Client: The target is a DNA polymerase beta domain protein region from Clostridia: MTKLFDDLSTYFSQFGEIKAAYLFGSCAVGRNNSMSDIDIAVLLKDGTNNHDKKIELLAGLVELGYDNVDLAILNDMSIVGRYEVIKHNKILYADDDFDVHSYSSLVIRQYLDFKPYLEVQRKYLKERIMNGE

The starting antibody Fv is: VH: EVQLQESGPSLVKPSQTLSLTCSVTGDSKSSQSWSWIRKFPGNKLEYMGYIGSSGSTYYHPSLKSRISITRDTSKNQHYLQLSSVTTEDTATYYCANLFSGYWGEGTLVTVSA VL: DIVLTQSPATLSVTPGDSVSLSCRASQSVSSFLHWYQQKSHESPRLLIKYADKLMSGIPSRFSGSGSGTDFTLSINSVETEDFGMYFCQQSYNKQQTFGGGTKLEIK

The predicted pose of the binder on its target:
Amino acid sequence: MTKLFDDLSTYFSQFGEIKAAYLFGSCAVGRNNSMSDIDIAVLLKDGTNNHDKKIELLAGLVELGYDNVDLAILNDMSIVGRYEVIKHNKILYADDDFDVHSYSSLVIRQYLDFKPYLEVQRKYLKERIMNGE
Amino acid sequence: EVQLQESGPSLVKPSQTLSLTCSVTGDSKSSQSWSWIRKFPGNKLEYMGYIGSSGSTYYHPSLKSRISITRDTSKNQHYLQLSSVTTEDTATYYCANLFSGYWGEGTLVTVSA
Amino acid sequence: DIVLTQSPATLSVTPGDSVSLSCRASQSVSSFLHWYQQKSHESPRLLIKYADKLMSGIPSRFSGSGSGTDFTLSINSVETEDFGMYFCQQSYNKQQTFGGGTKLEIK
């Protein structure tokens, strides 16, 4: 796990387009096994072609020896998805000019502000289903 | 295939600004981070810095006060500026993508009074 | 700075010989060590990435090994086109560095 974290942290530091990279999913909470997918999400700087960068990043990870990575682009995720990425705060890399901790706090606040609306929406859907509509 | 070509003056006087252009041709869609490296007399290589696809930059700390790397994406060109040069800046200058391993041919710049 | 020390500085061999070139880092660079070849009047050519990953189009007589601080580039049965300079490079941190090089020359 230390080698994995160090390798991934170093790898992402090679790219100037990356604001932050997070480890999430089972690897972030220590429930992974040796063959589990490695769930990684990256936050890219404005002006980056996200699709092309994702392909480049995955190809380089295979070259490094990691062909079991599931890579997500935080920029393209919903607030619920972003929260799932950052909630365990396992930061692999953050650009020196980027305040990753403030970003993580912002995502948490946005999720918590959004969560009551999501619960209301779920409640109405549940009620419509129970009423046979 | 990607091809890189450095261009600019081969002779620069001390205290002036060295300005070089890197022109990129071929399939550059998959590789958008460009570095500048120089090779001193005696075969010592020095990594100077890079510019990424977002326009973000990194500069070697020893050069940080004198270096600027910029780009023009419409021309597929990247530029190096190194101010206040001395004879110790005499080197062959390369542009490269160090991730993919594509290097330009290099251009010798001599700084001489 | 992470200093990369290459040895020997010059290696004189006959085509057909097998050789090993050494690169030693002043601190661990994990597997973030790469090998380049540069022939006279040519640009550097990336041979090996991440210590042991052979780049596409590079002959299989080239191989790399090592991790941490000690790295080796091996050439099995040197061919006449292999003579030139060989550099190691680390990308472990943003302040990337290169070794001083090993000149592979004909005996």

Consultant: Every structure and binding effect here is a computer prediction, not a measurement.

Client: I'm worried HC Ser33Asp might wreck binding. Should I be?

Consultant: No, it is predicted to enhance it. Numbering runs sequentially along each chain, and residues without HC (heavy chain) or LC (light chain) are the target's. In CDR-H1, HC Ser33 hydrogen-bonds to Glu17, whereas the aspartate bonds to the Gly16 backbone. HC Tyr50 and HC Ser56 lose their bonds to that backbone, and HC Ser56 finds Lys45. The rearrangement may offset the like charge now near Glu17, though the contacts don't clearly explain the gain. This becomes the incumbent.

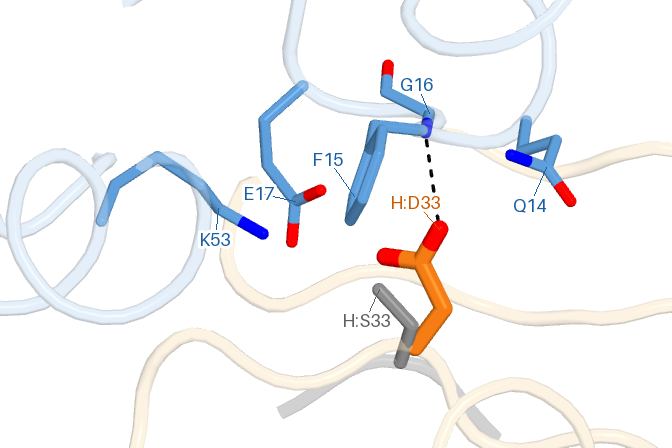
HC Ser33Asp near Gly16 and Glu17, with the old side chain gray, the new one orange and target residues blue. Only one of the repeated predictions is pictured each time, with dashes for its possible hydrogen bonds; the text follows the consensus of the predictions, so the two can differ.

Client: Classify the effect of HC Ser31Arg/Tyr50Leu/Phe99Tyr on affinity: enhancing, neutral or detrimental?

Consultant: Detrimental, by prediction. HC position 31 makes no lasting contact either way. In CDR-H2, HC Tyr50 rests against Gly16, a contact the leucine loses. In CDR-H3, HC Phe99 lies against Tyr11, Phe15 and Gly60, while the tyrosine keeps only Phe15. Thinner packing is a plausible cause, but no single edit can be blamed. The incumbent stays.

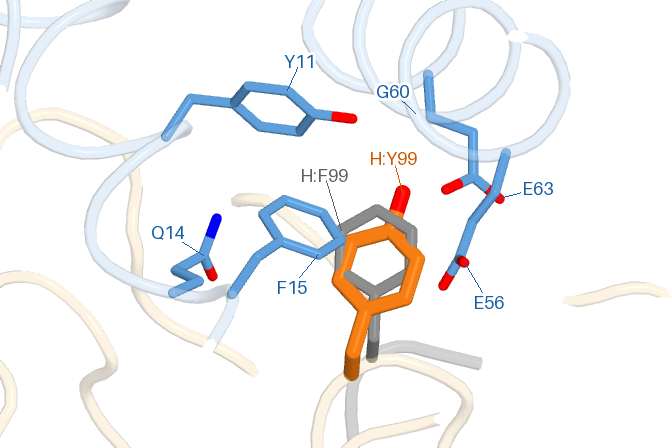
HC Phe99Tyr beside Tyr11, Phe15 and Gly60.

Client: Summarise the binding consequence of HC Asp33Glu with LC Phe32Ile/Tyr50Ser.

Consultant: Greatly reduced predicted binding, with no reliable placement on the target. In the incumbent, LC Phe32 in CDR-L1 nestles among Asp7, Thr10, Tyr11, Gln14 and Leu64, and LC Tyr50 in CDR-L2 covers Glu63 and Leu64. Smaller side chains probably cannot replace those broad rings, and the longer acid at HC position 33 may disturb the Gly16 bond. All three edits are dropped.

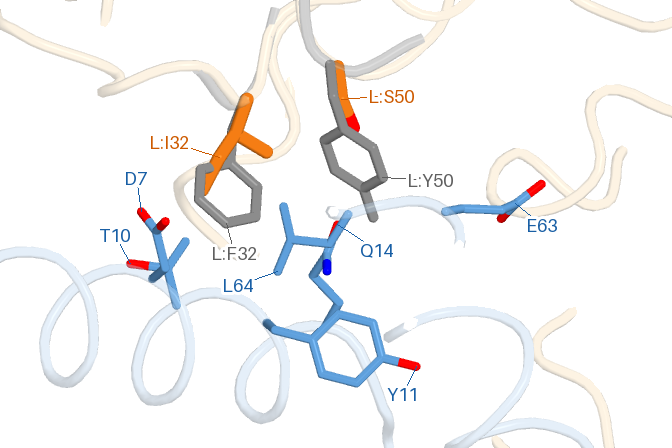
LC Phe32Ile/Tyr50Ser laid onto the incumbent's pose near Tyr11, Glu63 and Leu64.

Client: How does HC Ser54Asp/Phe99Glu alter the interaction?

Consultant: It is predicted to be sharply diminished, and the antibody finds no convincing pose. HC Ser54 in CDR-H2 only grazes Glu17 and the loop from Lys45 to Thr48, so an aspartate there could be repelled by Glu17 and Asp46. The glutamate also removes the ring lying on Tyr11, Phe15 and Gly60. This design cannot separate the two effects, and the incumbent stands.

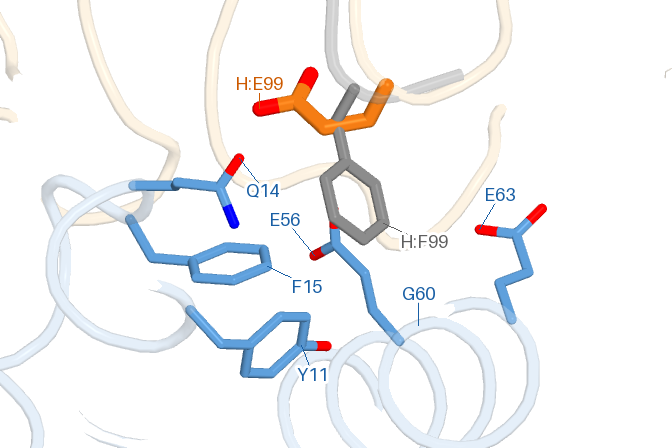
HC Phe99Glu laid onto the incumbent's pose near Tyr11, Phe15 and Glu56.

Client: Should I worry that LC Lys53Arg might damage binding?

Consultant: No, it seems to leave predicted binding about where it was. This CDR-L2 lysine just brushes Glu63, and the arginine settles against it with the same positive charge. Meanwhile HC Ser56 stops packing against Lys45 and LC Lys94 loses a hydrogen bond to Tyr93, so gains and losses may cancel. The incumbent is unchanged.

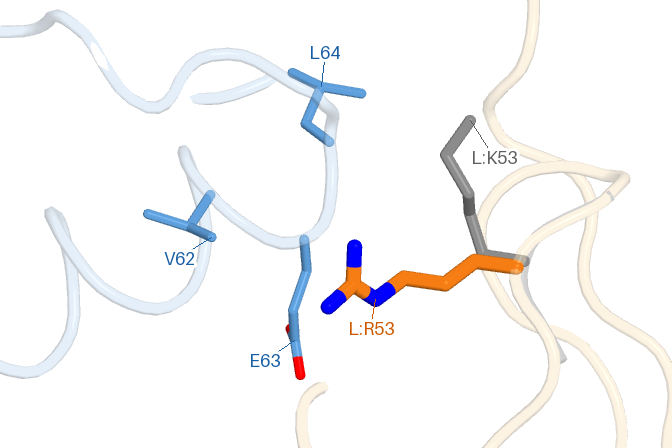
LC Lys53Arg beside Glu63 and Leu64.

Client: Is HC Gly52Ser with LC Tyr92Lys enhancing, neutral or detrimental?

Consultant: Enhancing, the prediction says. HC Gly52 in CDR-H2 hardly reaches Glu17, while serine fits against both Gly16 and Glu17. In CDR-L3, the lysine leans on Thr10 as LC Tyr92 does. HC Ser56 also regains its bond to the Gly16 backbone, and LC Lys49 packs against Glu63. The serine may fill a small gap and the lysine may suit this acidic surface, but neither is tested alone. Both enter the new incumbent.

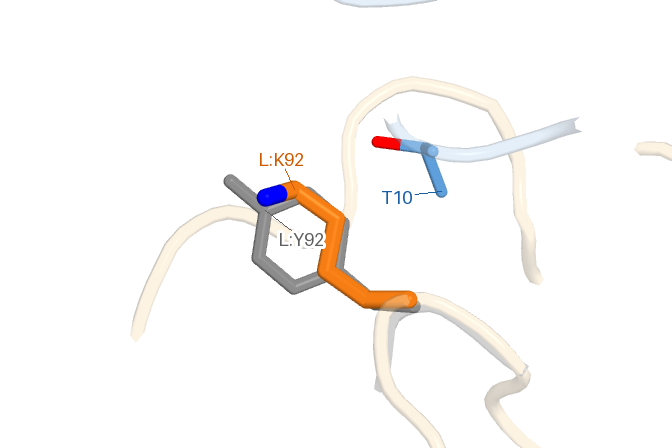
LC Tyr92Lys next to Thr10.

Client: Sum up what HC Ser31Lys/Gln32Lys/Phe99Val means for binding.

Consultant: Much weaker binding is predicted. In the incumbent, HC Ser31 hydrogen-bonds to Glu56 and, through its backbone, to Lys53. The lysine trades those for packing and a salt bridge with Asp52. HC Lys32 loses the glutamine's contact with Glu56, and HC Val99 makes none of the ring's contacts. LC Lys92 gains a hydrogen bond to Thr10, but the new polar contacts apparently cannot cover the combined losses. The incumbent stays.

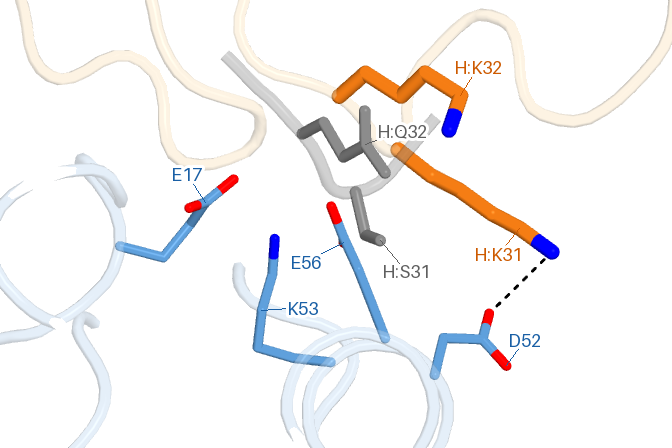
HC Ser31Lys/Gln32Lys near Asp52, Lys53 and Glu56.

Client: What does LC Ser30Glu/Lys49Asn do to the interaction?

Consultant: It is severely diminished in the prediction, which gives no dependable pose. LC Ser30 in CDR-L1 hydrogen-bonds to Asp7, where a glutamate would set acid against acid. LC Lys49, a framework residue, forms a salt bridge with Glu63 that neutral asparagine cannot. Either could hurt, and neither is kept.

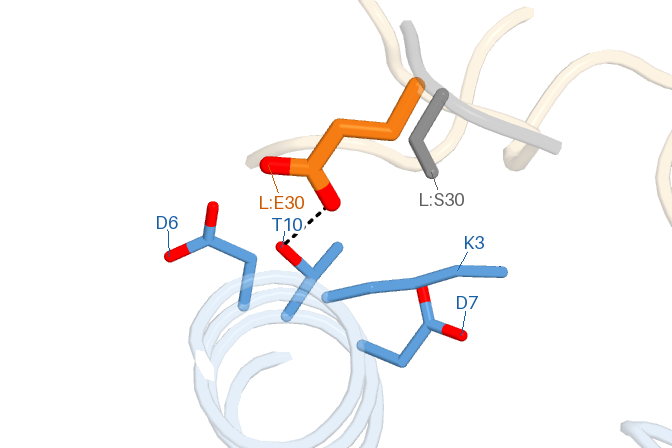
LC Ser30Glu near Lys3, Asp6 and Asp7.

Client: I'm uneasy about HC Gln32Arg/Asp33Ser with LC Lys53Arg. Could it spoil binding?

Consultant: No, the prediction is for stronger binding. HC Arg32 only skims Glu56, where the glutamine packs. Restoring HC Ser33 gives up the Gly16 bond but removes the like charge beside Glu17, and LC Arg53 rests on Glu63. HC Ser30 gains hydrogen bonds to Asn49 and Asp52. HC Ser31 trades its Glu56 bond for packing on Asp52, and HC Ser56 lets go of Lys45.

The LC edit alone was neutral earlier, so a reseated CDR-H1 and a more positive charge may be what helps. All three edits go into the new incumbent.

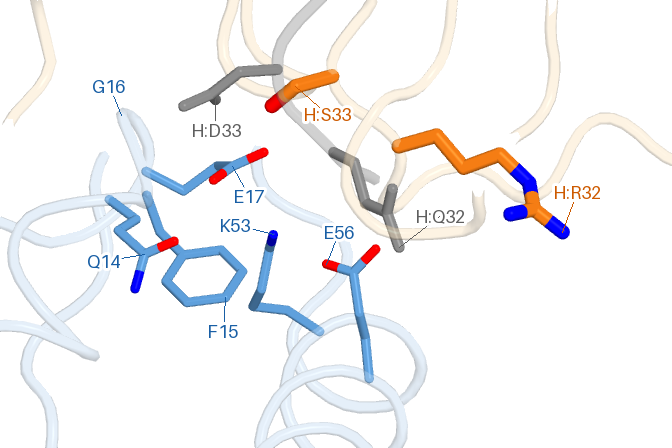
HC Gln32Arg/Asp33Ser near Gly16, Glu17 and Glu56.

Client: How would you classify LC Phe32Tyr: enhancing, neutral or detrimental?

Consultant: Detrimental to predicted affinity. The tyrosine hydrogen-bonds to the backbone at Asp7 and Tyr11 and still lies against Thr10, Tyr11 and Leu64, but it loses the phenylalanine's packing with Asp7 and Gln14. Fitting a hydroxyl into this snug site probably costs more than the new bonds return. The incumbent keeps LC Phe32.

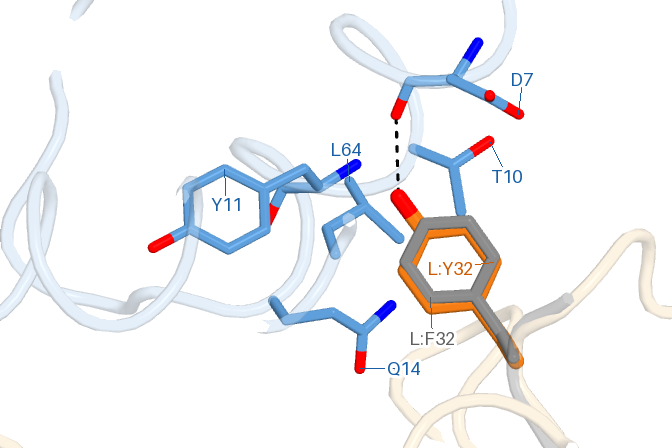
LC Phe32Tyr among Asp7, Thr10, Tyr11, Gln14 and Leu64.

Client: Summarise the binding consequence of HC Ser31Arg.

Consultant: Reduced binding is expected. The serine tucks against Asp52 and Lys53, with its backbone bonded to Lys53. Arginine lies against Asn49 instead, and HC Ser30 loses its bond to that residue, although HC Phe99 picks up Tyr11. A long side chain seems to unsettle the loop's close fit, consistent with the earlier designs carrying arginine or lysine here. The incumbent holds.

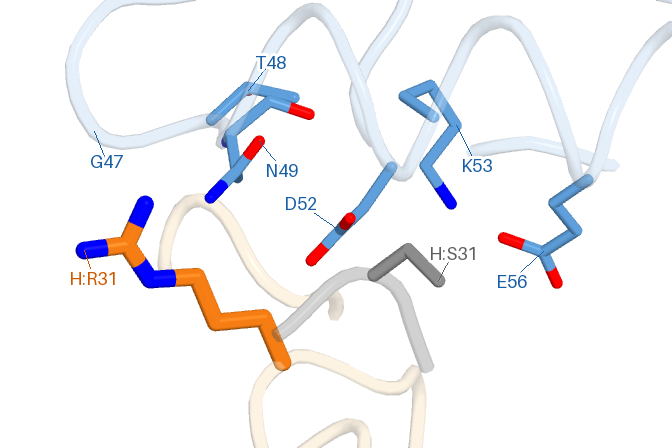
HC Ser31Arg near Asn49, Asp52 and Lys53.

Client: State how HC Ser31Gly/Ser56Glu/Phe99Trp alters the interaction.

Consultant: It is predicted to be greatly diminished, and the pose shifts. HC Gly31 loses the serine's hold on Asp52 and Lys53, and HC Glu56 loses the bond to the Gly16 backbone. HC Trp99 keeps Phe15 and Gly60, swaps the target's Glu56 for Tyr11, and hydrogen-bonds to Glu63.

LC Ser31 gains a bond to Lys3 and LC Arg53 to the Leu64 backbone. However, HC Ser30 releases Asn49 and Asp52, and HC Tyr50 leaves Gly16. Those lost CDR-H1 and CDR-H2 contacts probably outweigh the gains, so the incumbent stays.

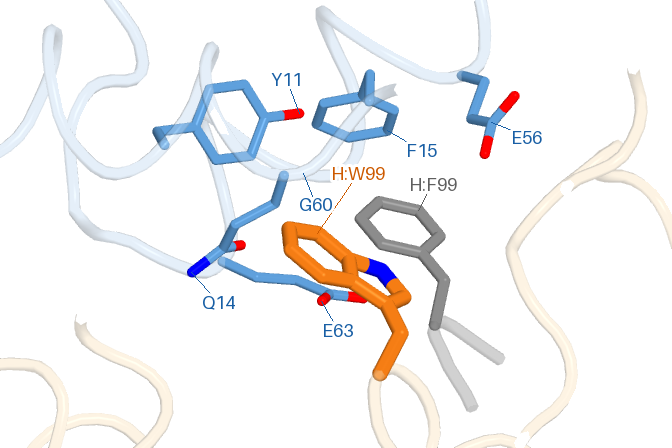
HC Phe99Trp near Tyr11, Phe15, Gly60 and Glu63.

Client: Should I fear for binding with HC Ser54His and LC Phe32Asn/Tyr50Ile?

Consultant: Yes, it is predicted to worsen greatly, with no trustworthy pose. The histidine may crowd Glu17, which HC Ser54 rests against. The LC edits again remove both rings around Leu64, as in an earlier design that also lost its pose. That suggests the pair matters, without isolating either. None of these edits is kept.

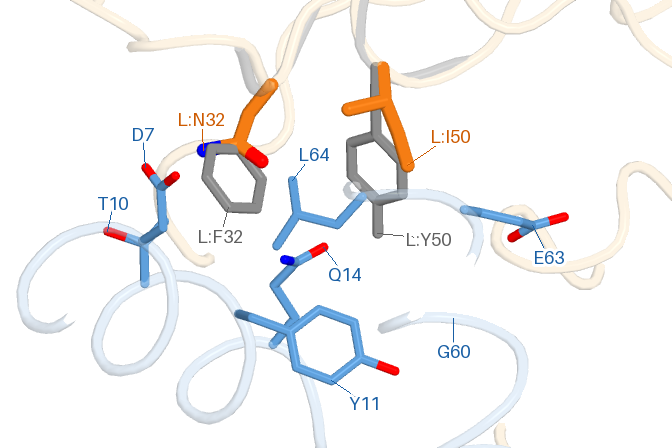
LC Phe32Asn/Tyr50Ile laid onto the incumbent's pose near Tyr11, Glu63 and Leu64.

Client: And HC Phe99Glu alone: enhancing, neutral or detrimental?

Consultant: Roughly neutral, by prediction. The ring's packing against Phe15, Glu56 and Gly60 gives way to glancing contact with Gln14 and Glu56, while HC Ser31 gains a hydrogen bond to Glu56. The contacts don't explain why this costs so little. It cautions against blaming HC position 99 for earlier losses, and casts suspicion on HC Ser54Asp, though that was tried on a different incumbent. The present one stays.

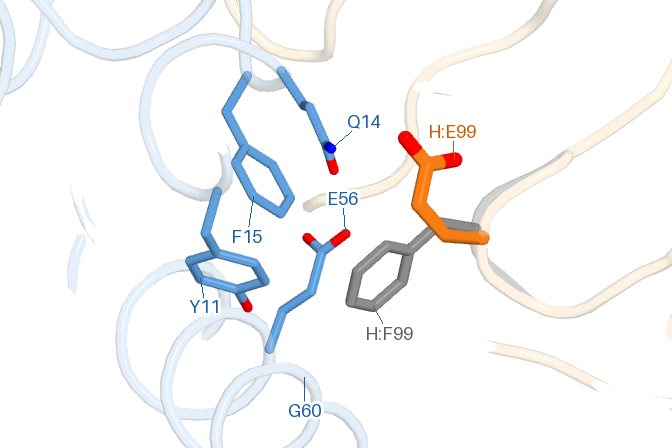
HC Phe99Glu near Gln14, Phe15 and Glu56.

Client: What is the binding consequence of HC Ser52Pro with LC Arg53Asp/Ser91Thr?

Consultant: Predicted binding is reduced. The proline keeps the serine's contacts with Gly16 and Glu17, and LC Thr91 hydrogen-bonds to Gln14, which LC Ser91 only grazes. LC Asp53 still touches Glu63 but now shares its charge.

HC Tyr50 trades packing on Gly16 for bonds to the Gln14 and Gly16 backbone, and HC Ser54 reaches Lys45. HC Ser56 loses its Gly16 bond and HC Phe99 leaves Glu56. Repulsion from Glu63 is a plausible cause, though the proline could also strain its loop. The incumbent remains.

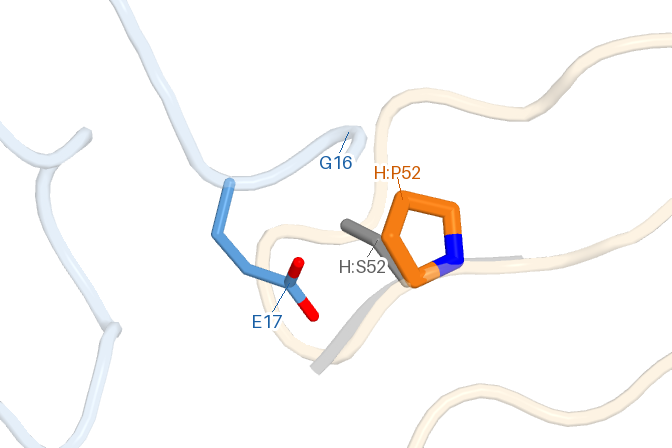
HC Ser52Pro beside Gly16 and Glu17.

Client: How does HC Ser53Thr/Ser54Lys with LC Ser31Thr change the interaction?

Consultant: It is greatly diminished in the prediction, with no credible pose. HC Ser53 grips Glu17 through both backbone and side chain, and HC Ser54 rests on it too, while LC Ser31 scarcely meets Lys3. Extra bulk in this CDR-H2 turn may break the grip, even with a charge that should suit Glu17. The incumbent is retained.

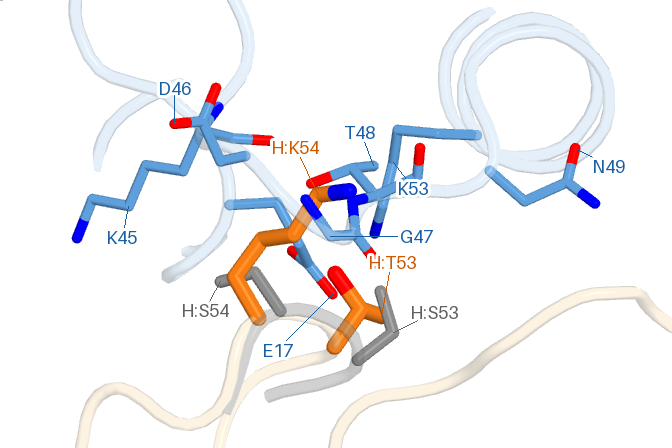
HC Ser53Thr/Ser54Lys laid onto the incumbent's pose near Glu17, Lys45 and Asp46.

Client: Which design is best overall?

Consultant: The one carrying HC Gln32Arg/Gly52Ser and LC Lys53Arg/Tyr92Lys, with HC position 33 back at serine. It is predicted to bind far better than the start, and its interface is modelled with confidence: VH: EVQLQESGPSLVKPSQTLSLTCSVTGDSKSSRSWSWIRKFPGNKLEYMGYISSSGSTYYHPSLKSRISITRDTSKNQHYLQLSSVTTEDTATYYCANLFSGYWGEGTLVTVSA VL: DIVLTQSPATLSVTPGDSVSLSCRASQSVSSFLHWYQQKSHESPRLLIKYADRLMSGIPSRFSGSGSGTDFTLSINSVETEDFGMYFCQQSKNKQQTFGGGTKLEIK

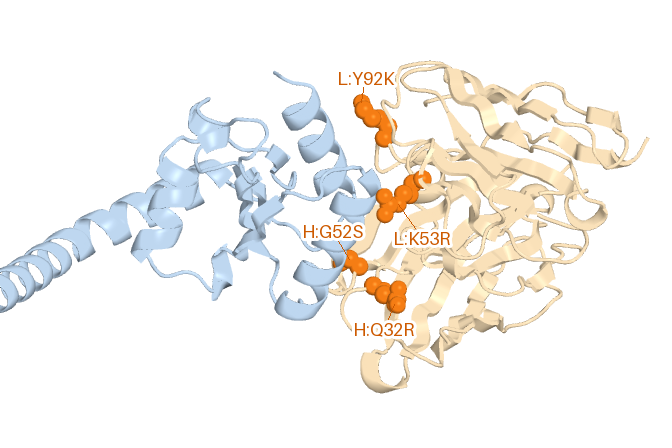
The whole final complex, with the target pale blue, the binder pale orange and side chains that differ from the start as orange spheres.

Client: What does this target want from a binder?

Consultant: The predictions favor aromatic rings around Leu64: phenylalanine at LC 32, where even tyrosine does worse, and tyrosine at LC 50. They favor positive side chains at LC 49 and 53 beside Glu63, and LC Ser30 bonded to Asp7. On the HC, they favor small polar residues: serines 30 and 31 against Asn49, Asp52 and Lys53, and serines 52, 53, 54 and 56 around Gly16 and Glu17, alongside HC Tyr50. HC Arg32 and LC Lys92 belong to improved designs without being isolated, and HC Phe99 appears less essential than its contacts suggest.

Avoid long side chains at HC 31 and, on the evidence of combined edits, bulk at HC 53 and 54, loss of the LC rings, and acids facing Asp7 or Glu63. Charge alone is an imperfect guide, since HC Asp33 improves predicted binding in the starting design despite sitting beside Glu17.